# A nanobody against an archaeal RNA methyltransferase

The surface this nanobody covers is made of helices, an adjoining loop and the target's N-terminus, and it mixes hydrophobic side chains with acidic and basic ones. The target is a putative ribosomal RNA large subunit methyltransferase H from Archaea. All structures and effects described here are model predictions, and none has been checked by experiment.

Target sequence: MYMGRIIVHLHGRPSDKKMAGLIEDYSSRLKSKVKIEIHNSKLSTEDYISKLPENTILLDEGGEMMSSFEFSKRFEEWVIQTEDTNLAIGPADGFSKGHNHRTISLSPMTFPHELAAVMLIEQLYRSYEISRGSSYHRA

Starting nanobody: QVQLQESGGGLVQAGGSLRLSCAASGNIFSILLMGWYRQAPGKEREFVAGIAGRITDYADSVKGRFTISRDNAKNTVYLQMNSLKPEDTAVYYCAAGAFGDEGAYWGQGTQVTVSS

Backbone model:
């Protein structure tokens, strides 16, 4: 029984009601497999990073870029392992340089951090649907 | 609730082959991770093989000899066991991790006996 969870870290509660609603909708579909961990919004970027587990992967537009297909393969790798996987969305002003974390990117474009959270959680849900062979993903 | 039923166990000579099946029923739409474990008499249950979507994993002792596969249309996982050795003798258990559930589901087990 070797199923690690995926923990999505946010800097503060989503303040936009529409973004919060989308995060809740997709995360509820993923409930016990994906956990949302909300950190104090008053933390500096460096303090936020310091509270993250050492192996946390940060979402940053300069990180390793992936298609939905590639992300779904990464998702399956995370699911089969026993260790939890930690993914973090940055604060509104993003992640500063000087950290030692791995980074991934869903897009080369810059997005507001609450929209980036929606995009990440939707891609996790999409990955789940791809893995079970549903028609949700139209490839 | 998910129910797992193994089949395909039996007696086989060393060097032979056997194919195990595990059919899942019940609330199966949430099953993403499936796998096989085995337990020899007097030993701890040990991992054999697992599958999540396109990703497979194997215990070192069975790599190259065993192949796990899944038929999503039949909600069935298979373990093809080739080049069997007496050391592979065990009760083989199917296990499933349902998305949204904290624990794993287990089948009743199927006996595999490899004679020299």
């Amino acid at each position: 029984m070797y199923m690690g969870r995926i923990i999505v870290h946010l800097h503060g509660r989503p303040s936009d009601k529409k973004m919060a609603g989308l995060i809740e909708d997709y995360s509820s579909r993923l409930k016990s497999k994906v956990k949302i961990e909300i950190h104090n919004s008053k933390l500096s970027t460096e303090d936020y990073i310091s509270k993250l587990p050492e192996n946390t992967i940060l979402l940053d537009e300069g990180g390793e870029m992936m298609s939905s297909f590639e992300f779904s393969k990464r998702f399956e790798e995370w699911v089969i392992q026993t260790e939890d996987t930690n993914l973090a969305i940055g604060p509104a002003d993003g992640f500063s340089k000087g950290h030692n974390h791995r980074t991934i990117s869903l897009s080369p474009m810059t997005f507001p951090h609450e929209l980036a959270a929606v995009m990440l959680i939707e891609q996790l849900y999409r990955s789940y649907e791809i893995s079970r062979g549903s028609s949700y993903h139209r490839a | 609730q998910v129910q797992l039923q193994e089949s395909g166990g039996g007696l086989v000579q060393a060097g032979g082959s056997l194919r195990l099946s595990c059919a899942a029923s019940g609330n199966i739409f949430s099953i993403l991770l499936m796998g096989w474990y085995r337990q020899a008499p007097g030993k701890e249950r040990e991992f054999v093989a697992g599958i999540a979507g396109r990703i497979t994993d194997y215990a070192d002792s069975v790599k190259g000899r065993f192949t796990i596969s899944r038929d999503n249309a039949k909600n069935t996982v298979y373990l093809q066991m080739n080049s069997l050795k007496p050391e592979d003798t065990a009760v083989y258990y199917c296990a499933a991790g349902a998305f949204g559930d904290e624990g794993a589901y287990w089948g009743q087990g199927t006996q595999v006996t490899v004679s020299s």

Residues are numbered sequentially along each chain, without an antibody numbering scheme. At the start, the binder's CDR2 lies along the target helix running from F69 to I80. CDR1 touches target M3, F75, V79, I80 and Y128, while CDR3 reaches the region from L30 to K33 and the N-terminus. Each mutant is built on the running best and compared with it.

## CDR2 and the helix around E76

Changing D to M at position 57 is predicted to destabilize the complex. This CDR2 aspartate only grazes target I80. Methionine might seem a natural partner for isoleucine, but the mutant cannot be docked with confidence, so contacts offer no explanation.

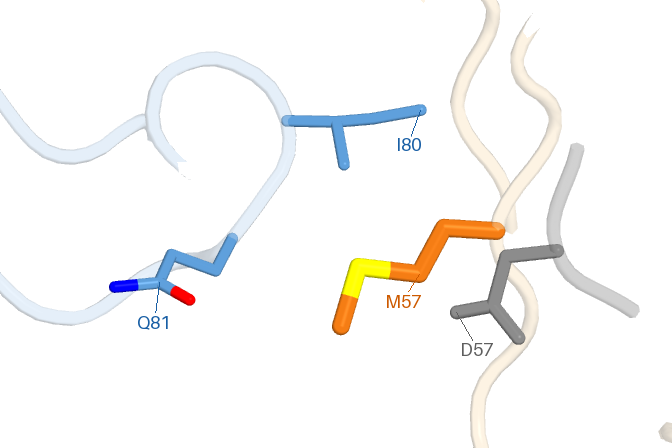
D to M at position 57 near target I80 and Q81, with the old side chain gray, the new one orange and target residues blue. Here and below, any dashes link polar atoms that lie close in one sampled model; the discussion ignores those that don't recur across predictions.

I to V at position 55, also in CDR2, is predicted to stabilize the complex. Valine keeps isoleucine's contacts with target E76, E77 and I80 and adds K73. The shorter branched side chain may sit more snugly against the helix. This mutant becomes the running best.

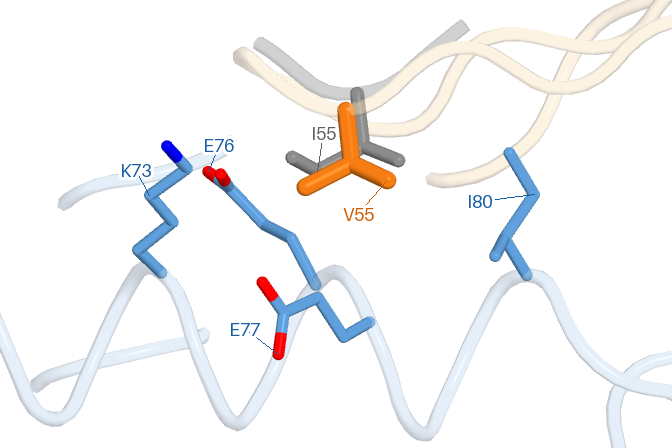
I to V at position 55, with target K73, E76, E77 and I80.

## CDR1 and its CDR2 neighbors

With S to D at position 30, predicted stability is essentially unchanged. The CDR1 serine hardly reaches target Y128, whereas aspartate hydrogen-bonds to it and forms a salt bridge with target K31. The cost of stripping water from the charges may cancel the gain. Serine stays.

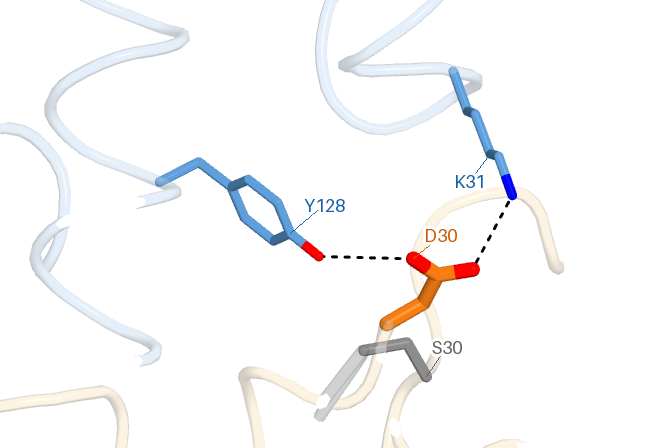
S to D at position 30, with target K31 and Y128.

The next mutant combines L to I at position 33 in CDR1 with G to R at position 53 in CDR2, and is predicted to leave stability about the same. Isoleucine touches target M1, M3 and I80, as leucine does. Arginine meets target S131, and its backbone hydrogen-bonds to E76. However, binder F29 loses its backbone bond to target Y128, and binder L32 shifts from target F75 and V79 to Y128. Gains and losses may balance, and neither mutation is kept.

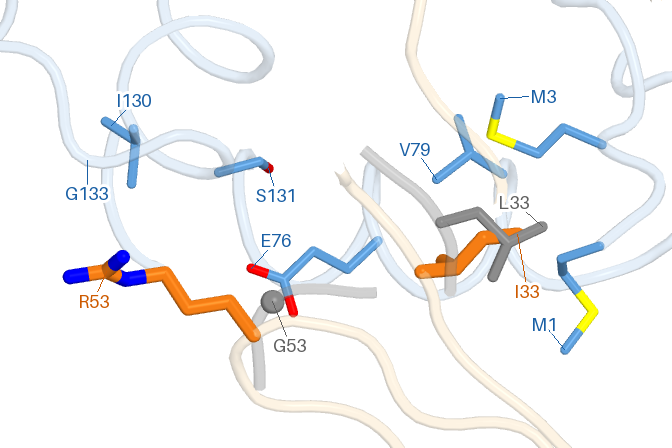
L to I at position 33 and G to R at position 53, with target M1, M3, E76, V79 and S131.

The complex is predicted to be destabilized by L to Y at position 33. Tyrosine retains target M3 and I80 but loses M1. Binder Y37 gains contact with target Y2, while binder F29 again loses its bond to Y128. Since isoleucine appears tolerated here, the ring may be too bulky or polar for this hydrophobic patch.

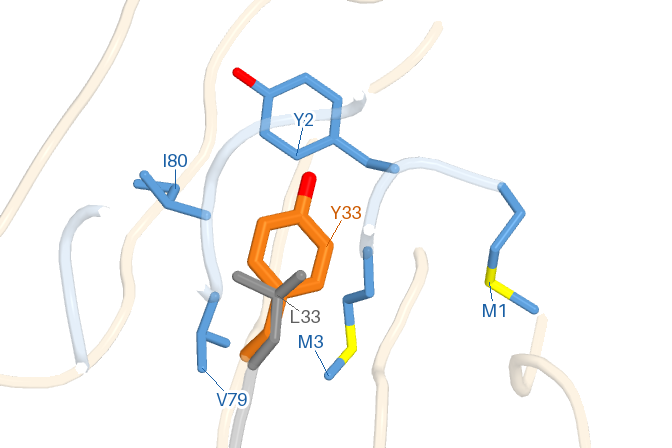
L to Y at position 33, with target M1, Y2, M3, V79 and I80.

## Along the helix from F69 to I80

R to I at position 54 is predicted to destabilize the complex severely. This CDR2 arginine forms a salt bridge with target E76, hydrogen-bonds to S72 and the backbone of F69, and rests against K73. Its own backbone also bonds to E76. Isoleucine has neither the charge nor the side-chain donors, and the mutant's placement is uncertain.

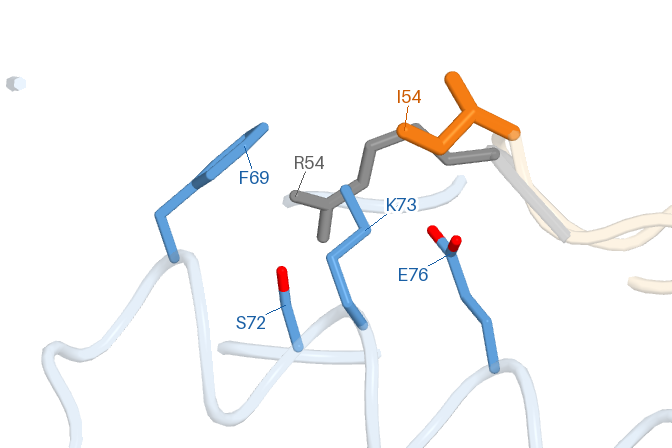
R to I at position 54, with target F69, S72, K73 and E76.

For D to Y at position 57, the prediction is a large destabilization. Aspartate lies against target I80 in the running best, but no reliable arrangement emerges with tyrosine. Together with the methionine result, this suggests that a large uncharged side chain suits the position poorly.

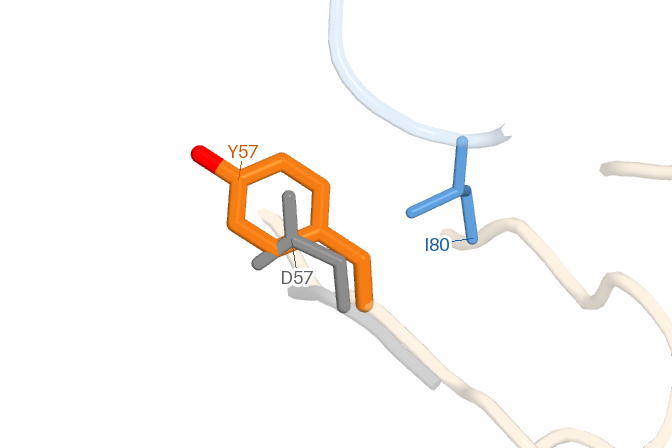
D to Y at position 57, with target I80.

R to M at position 54 is predicted to destabilize the complex strongly. Methionine is long and flexible like arginine, but cannot reproduce its bonds to target F69, S72 and E76. The modelled pose is unreliable, though the result suggests that length alone is insufficient.

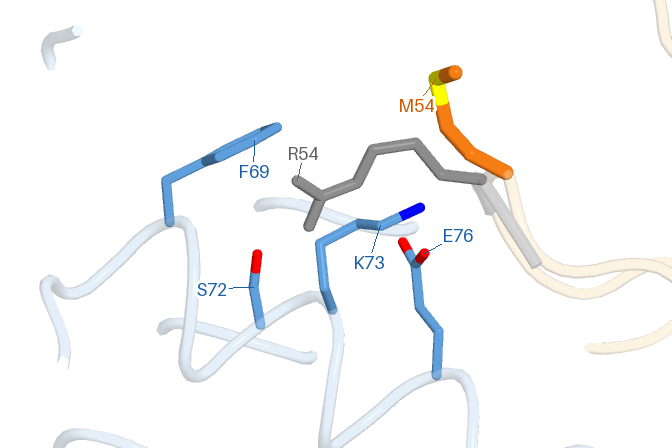
R to M at position 54, with target F69, S72, K73 and E76.

Together, D to K at position 57 and A to P at position 104 in CDR3 are predicted to stabilize the complex. The partners are unchanged, with lysine against target I80 and proline against target M1, so contacts do not explain the gain. Lysine may suit a helix bearing acidic residues, and proline may stiffen CDR3, but their contributions cannot be separated. Both enter the running best.

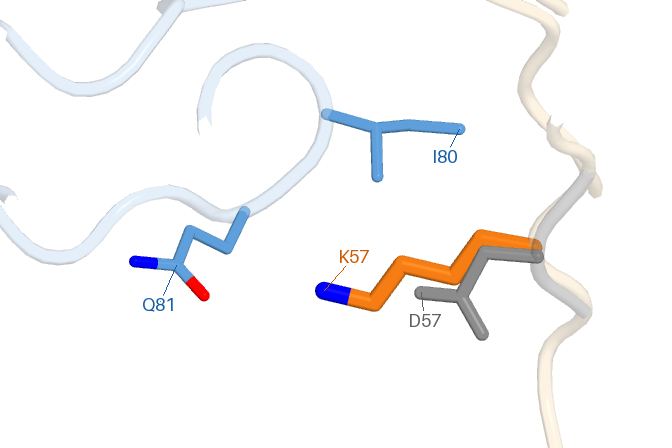
D to K at position 57, with target I80 and Q81.

Pairing R to N at position 54 with F to S at position 99 in CDR3 is predicted to destabilize the complex. Of arginine's contacts, asparagine keeps only the backbone bond to target E76. Serine trades phenylalanine's packing against target L30, K33 and Y128 for a hydrogen bond to target S32, which binder D101 no longer bonds to. Either mutation could be responsible.

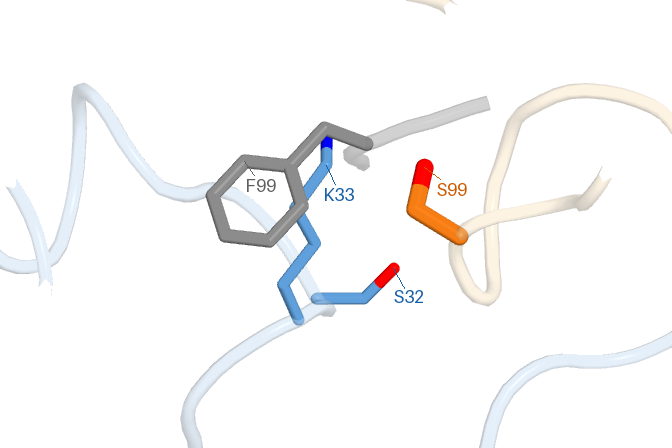
F to S at position 99, with target S32 and K33 and the old binder laid onto the new pose.

## Around M3, V79 and I80

L to T at position 32 in CDR1 is predicted to destabilize the complex. Leucine spans target M3, F75 and V79, while threonine reaches only M3. The shorter, more polar side chain probably leaves this hydrophobic surface poorly covered.

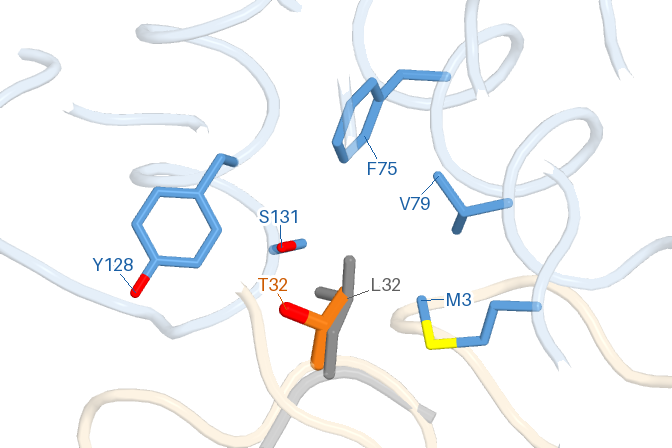
L to T at position 32, with target M3, F75, V79 and Y128.

Little change in stability is predicted for G to D at position 50 in CDR2. Glycine only brushes target M1 and I80. Aspartate presses against I80, and binder K57 gains a hydrogen bond to that residue's backbone, but binder F47 and P104 lose target M1. The exchange seems even, and glycine stays.

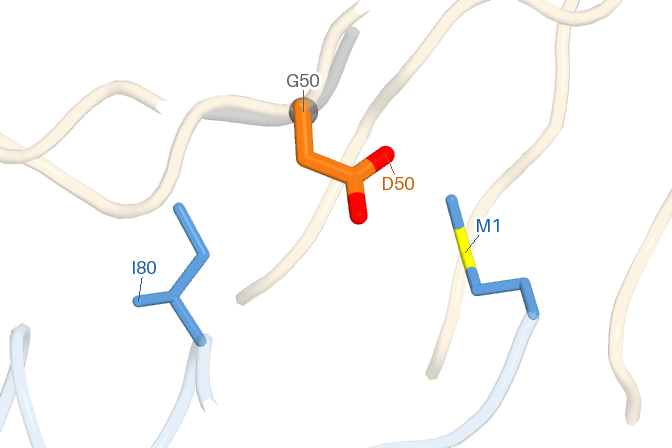
G to D at position 50, with target M1 and I80.

Trimming R to A at position 54 is predicted to destabilize the complex. The backbone bond to target E76 survives, but the salt bridge and the contacts with F69, S72 and K73 disappear. This single mutation points to the arginine side chain as an anchor, though contacts do not show why alanine costs less than isoleucine or methionine.

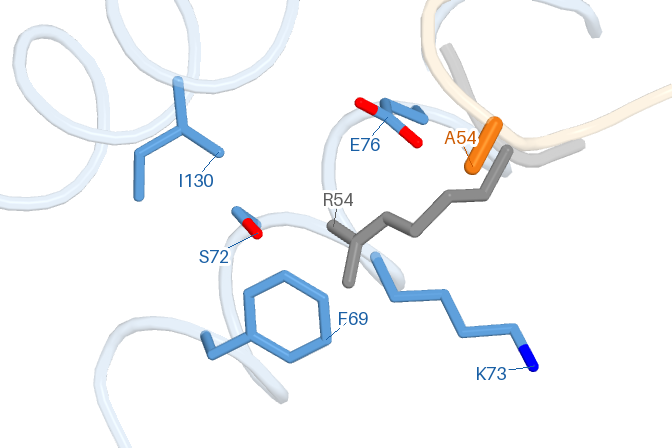
R to A at position 54, with target F69, S72, K73 and E76.

## CDR3 and the CDR2 contacts alongside it

Exchanging F for I at position 99 is predicted to stabilize the complex. Isoleucine keeps target L30 and Y128 and touches K31 in place of K33. Binder L32 now meets target K33 and Y128 and releases V79. A smaller hydrophobic side chain may let CDR1 and CDR3 share this patch more comfortably. The mutant becomes the running best.

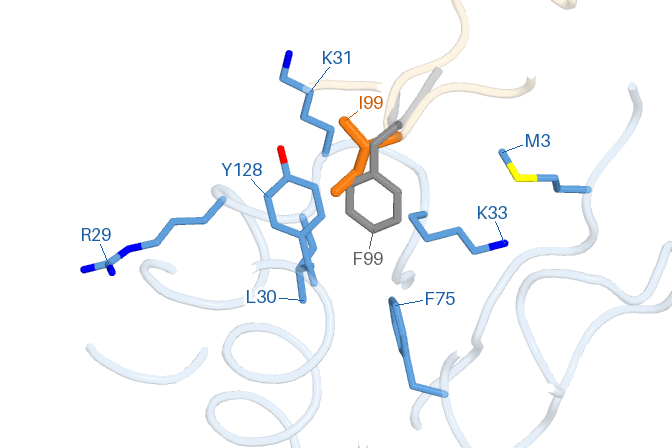
F to I at position 99, with target L30, K31, K33 and Y128.

A mutant with A to S at position 52 in CDR2 and G to F at position 100 in CDR3 is predicted to destabilize the complex. Serine touches target E76 instead of alanine's hydrophobic partners, V79 and I80. Phenylalanine leans on target K31, which glycine scarcely reaches. Lost hydrophobic contact or lost loop flexibility could each be the cause.

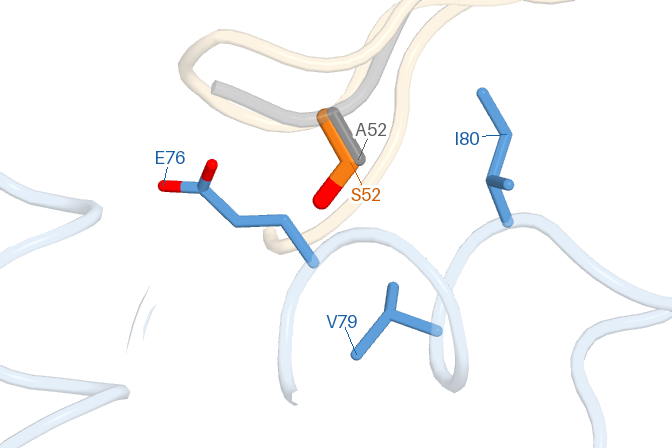
A to S at position 52, with target E76, V79 and I80.

Destabilization is predicted for G to L at position 97 in CDR3. Glycine makes only faint contact with target M1 and M3, while leucine lies against M1, Y2 and M3. Binder W106 gains M1, but binder F47 loses it and P104 loses Y2. The added bulk may displace the target's N-terminus from a better position.

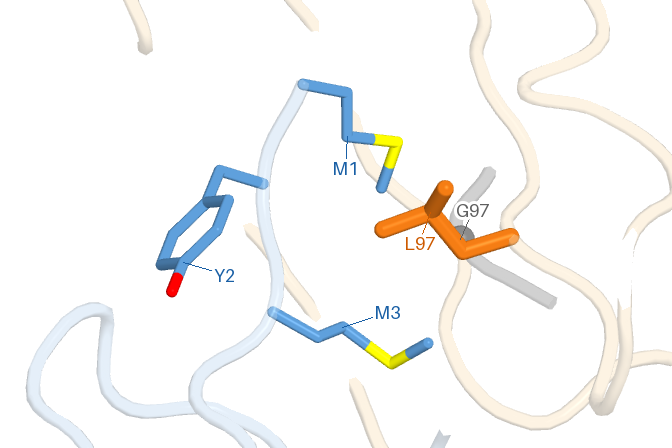
G to L at position 97, with target M1, Y2 and M3.

R to Y at position 54, combined with G to S at position 97, is predicted to destabilize the complex. Tyrosine retains contact with target F69 and the backbone bond to E76, but loses the salt bridge and the hydrogen bonds to S72 and F69. Binder V55 also loses target K73. Serine hydrogen-bonds to the backbone of target M1 and touches M3. Losing arginine is a plausible cause, but serine's own effect is unknown.

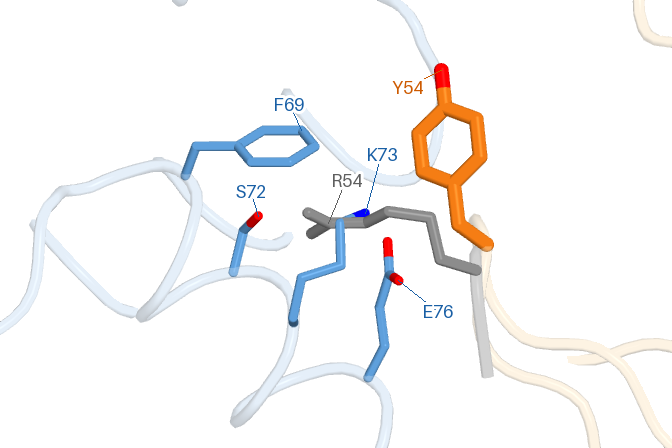
R to Y at position 54, with target F69, S72, K73 and E76.

Changing I to D at position 99 is predicted to destabilize the complex. Aspartate hydrogen-bonds to target S32 and forms a salt bridge with K33, but gives up isoleucine's packing against L30, K31 and Y128. The new polar bonds apparently do not make up for the lost hydrophobic contact.

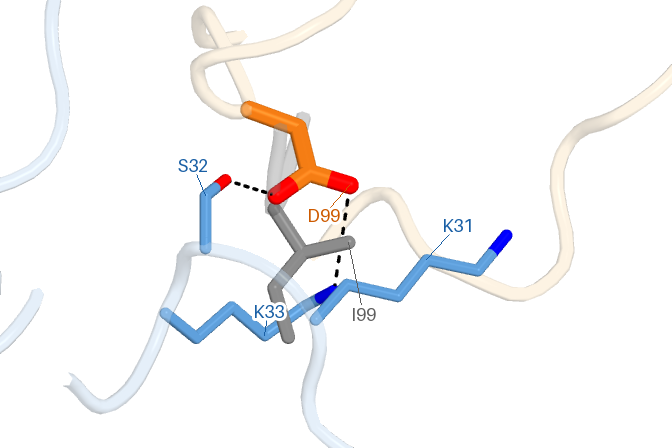
I to D at position 99, with target K31, S32 and K33 and the old binder laid onto the new pose.

## The interface as a whole

The best design overall carries I to V at position 55, D to K at position 57, F to I at position 99 and A to P at position 104. Its complex is predicted to be much more stable than the starting one, with moderate confidence in the modelled interface.

Final nanobody: QVQLQESGGGLVQAGGSLRLSCAASGNIFSILLMGWYRQAPGKEREFVAGIAGRVTKYADSVKGRFTISRDNAKNTVYLQMNSLKPEDTAVYYCAAGAIGDEGPYWGQGTQVTVSS

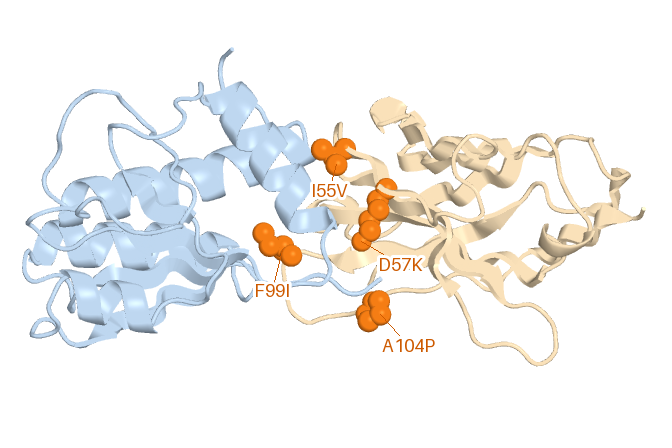
The whole final complex, with the target pale blue, the binder pale orange and side chains that differ from the start as orange spheres.

The predictions favor arginine at binder position 54, pairing with target E76 and hydrogen-bonding to S72 and the F69 backbone. Around it they favor aliphatic side chains of modest size: valine at 55 along the helix, leucine at 32 and 33 over the patch around target M3, and isoleucine at 99 against target L30 and Y128. Lysine at 57 and proline at 104 are supported only as a pair.

They argue against replacing R54, placing methionine or tyrosine at 57, and adding bulk at 33 or 97 beside the target's N-terminus. They also disfavor trading hydrophobic contact for polar side chains at 32 and 99, even when, as at 99, a new salt bridge forms.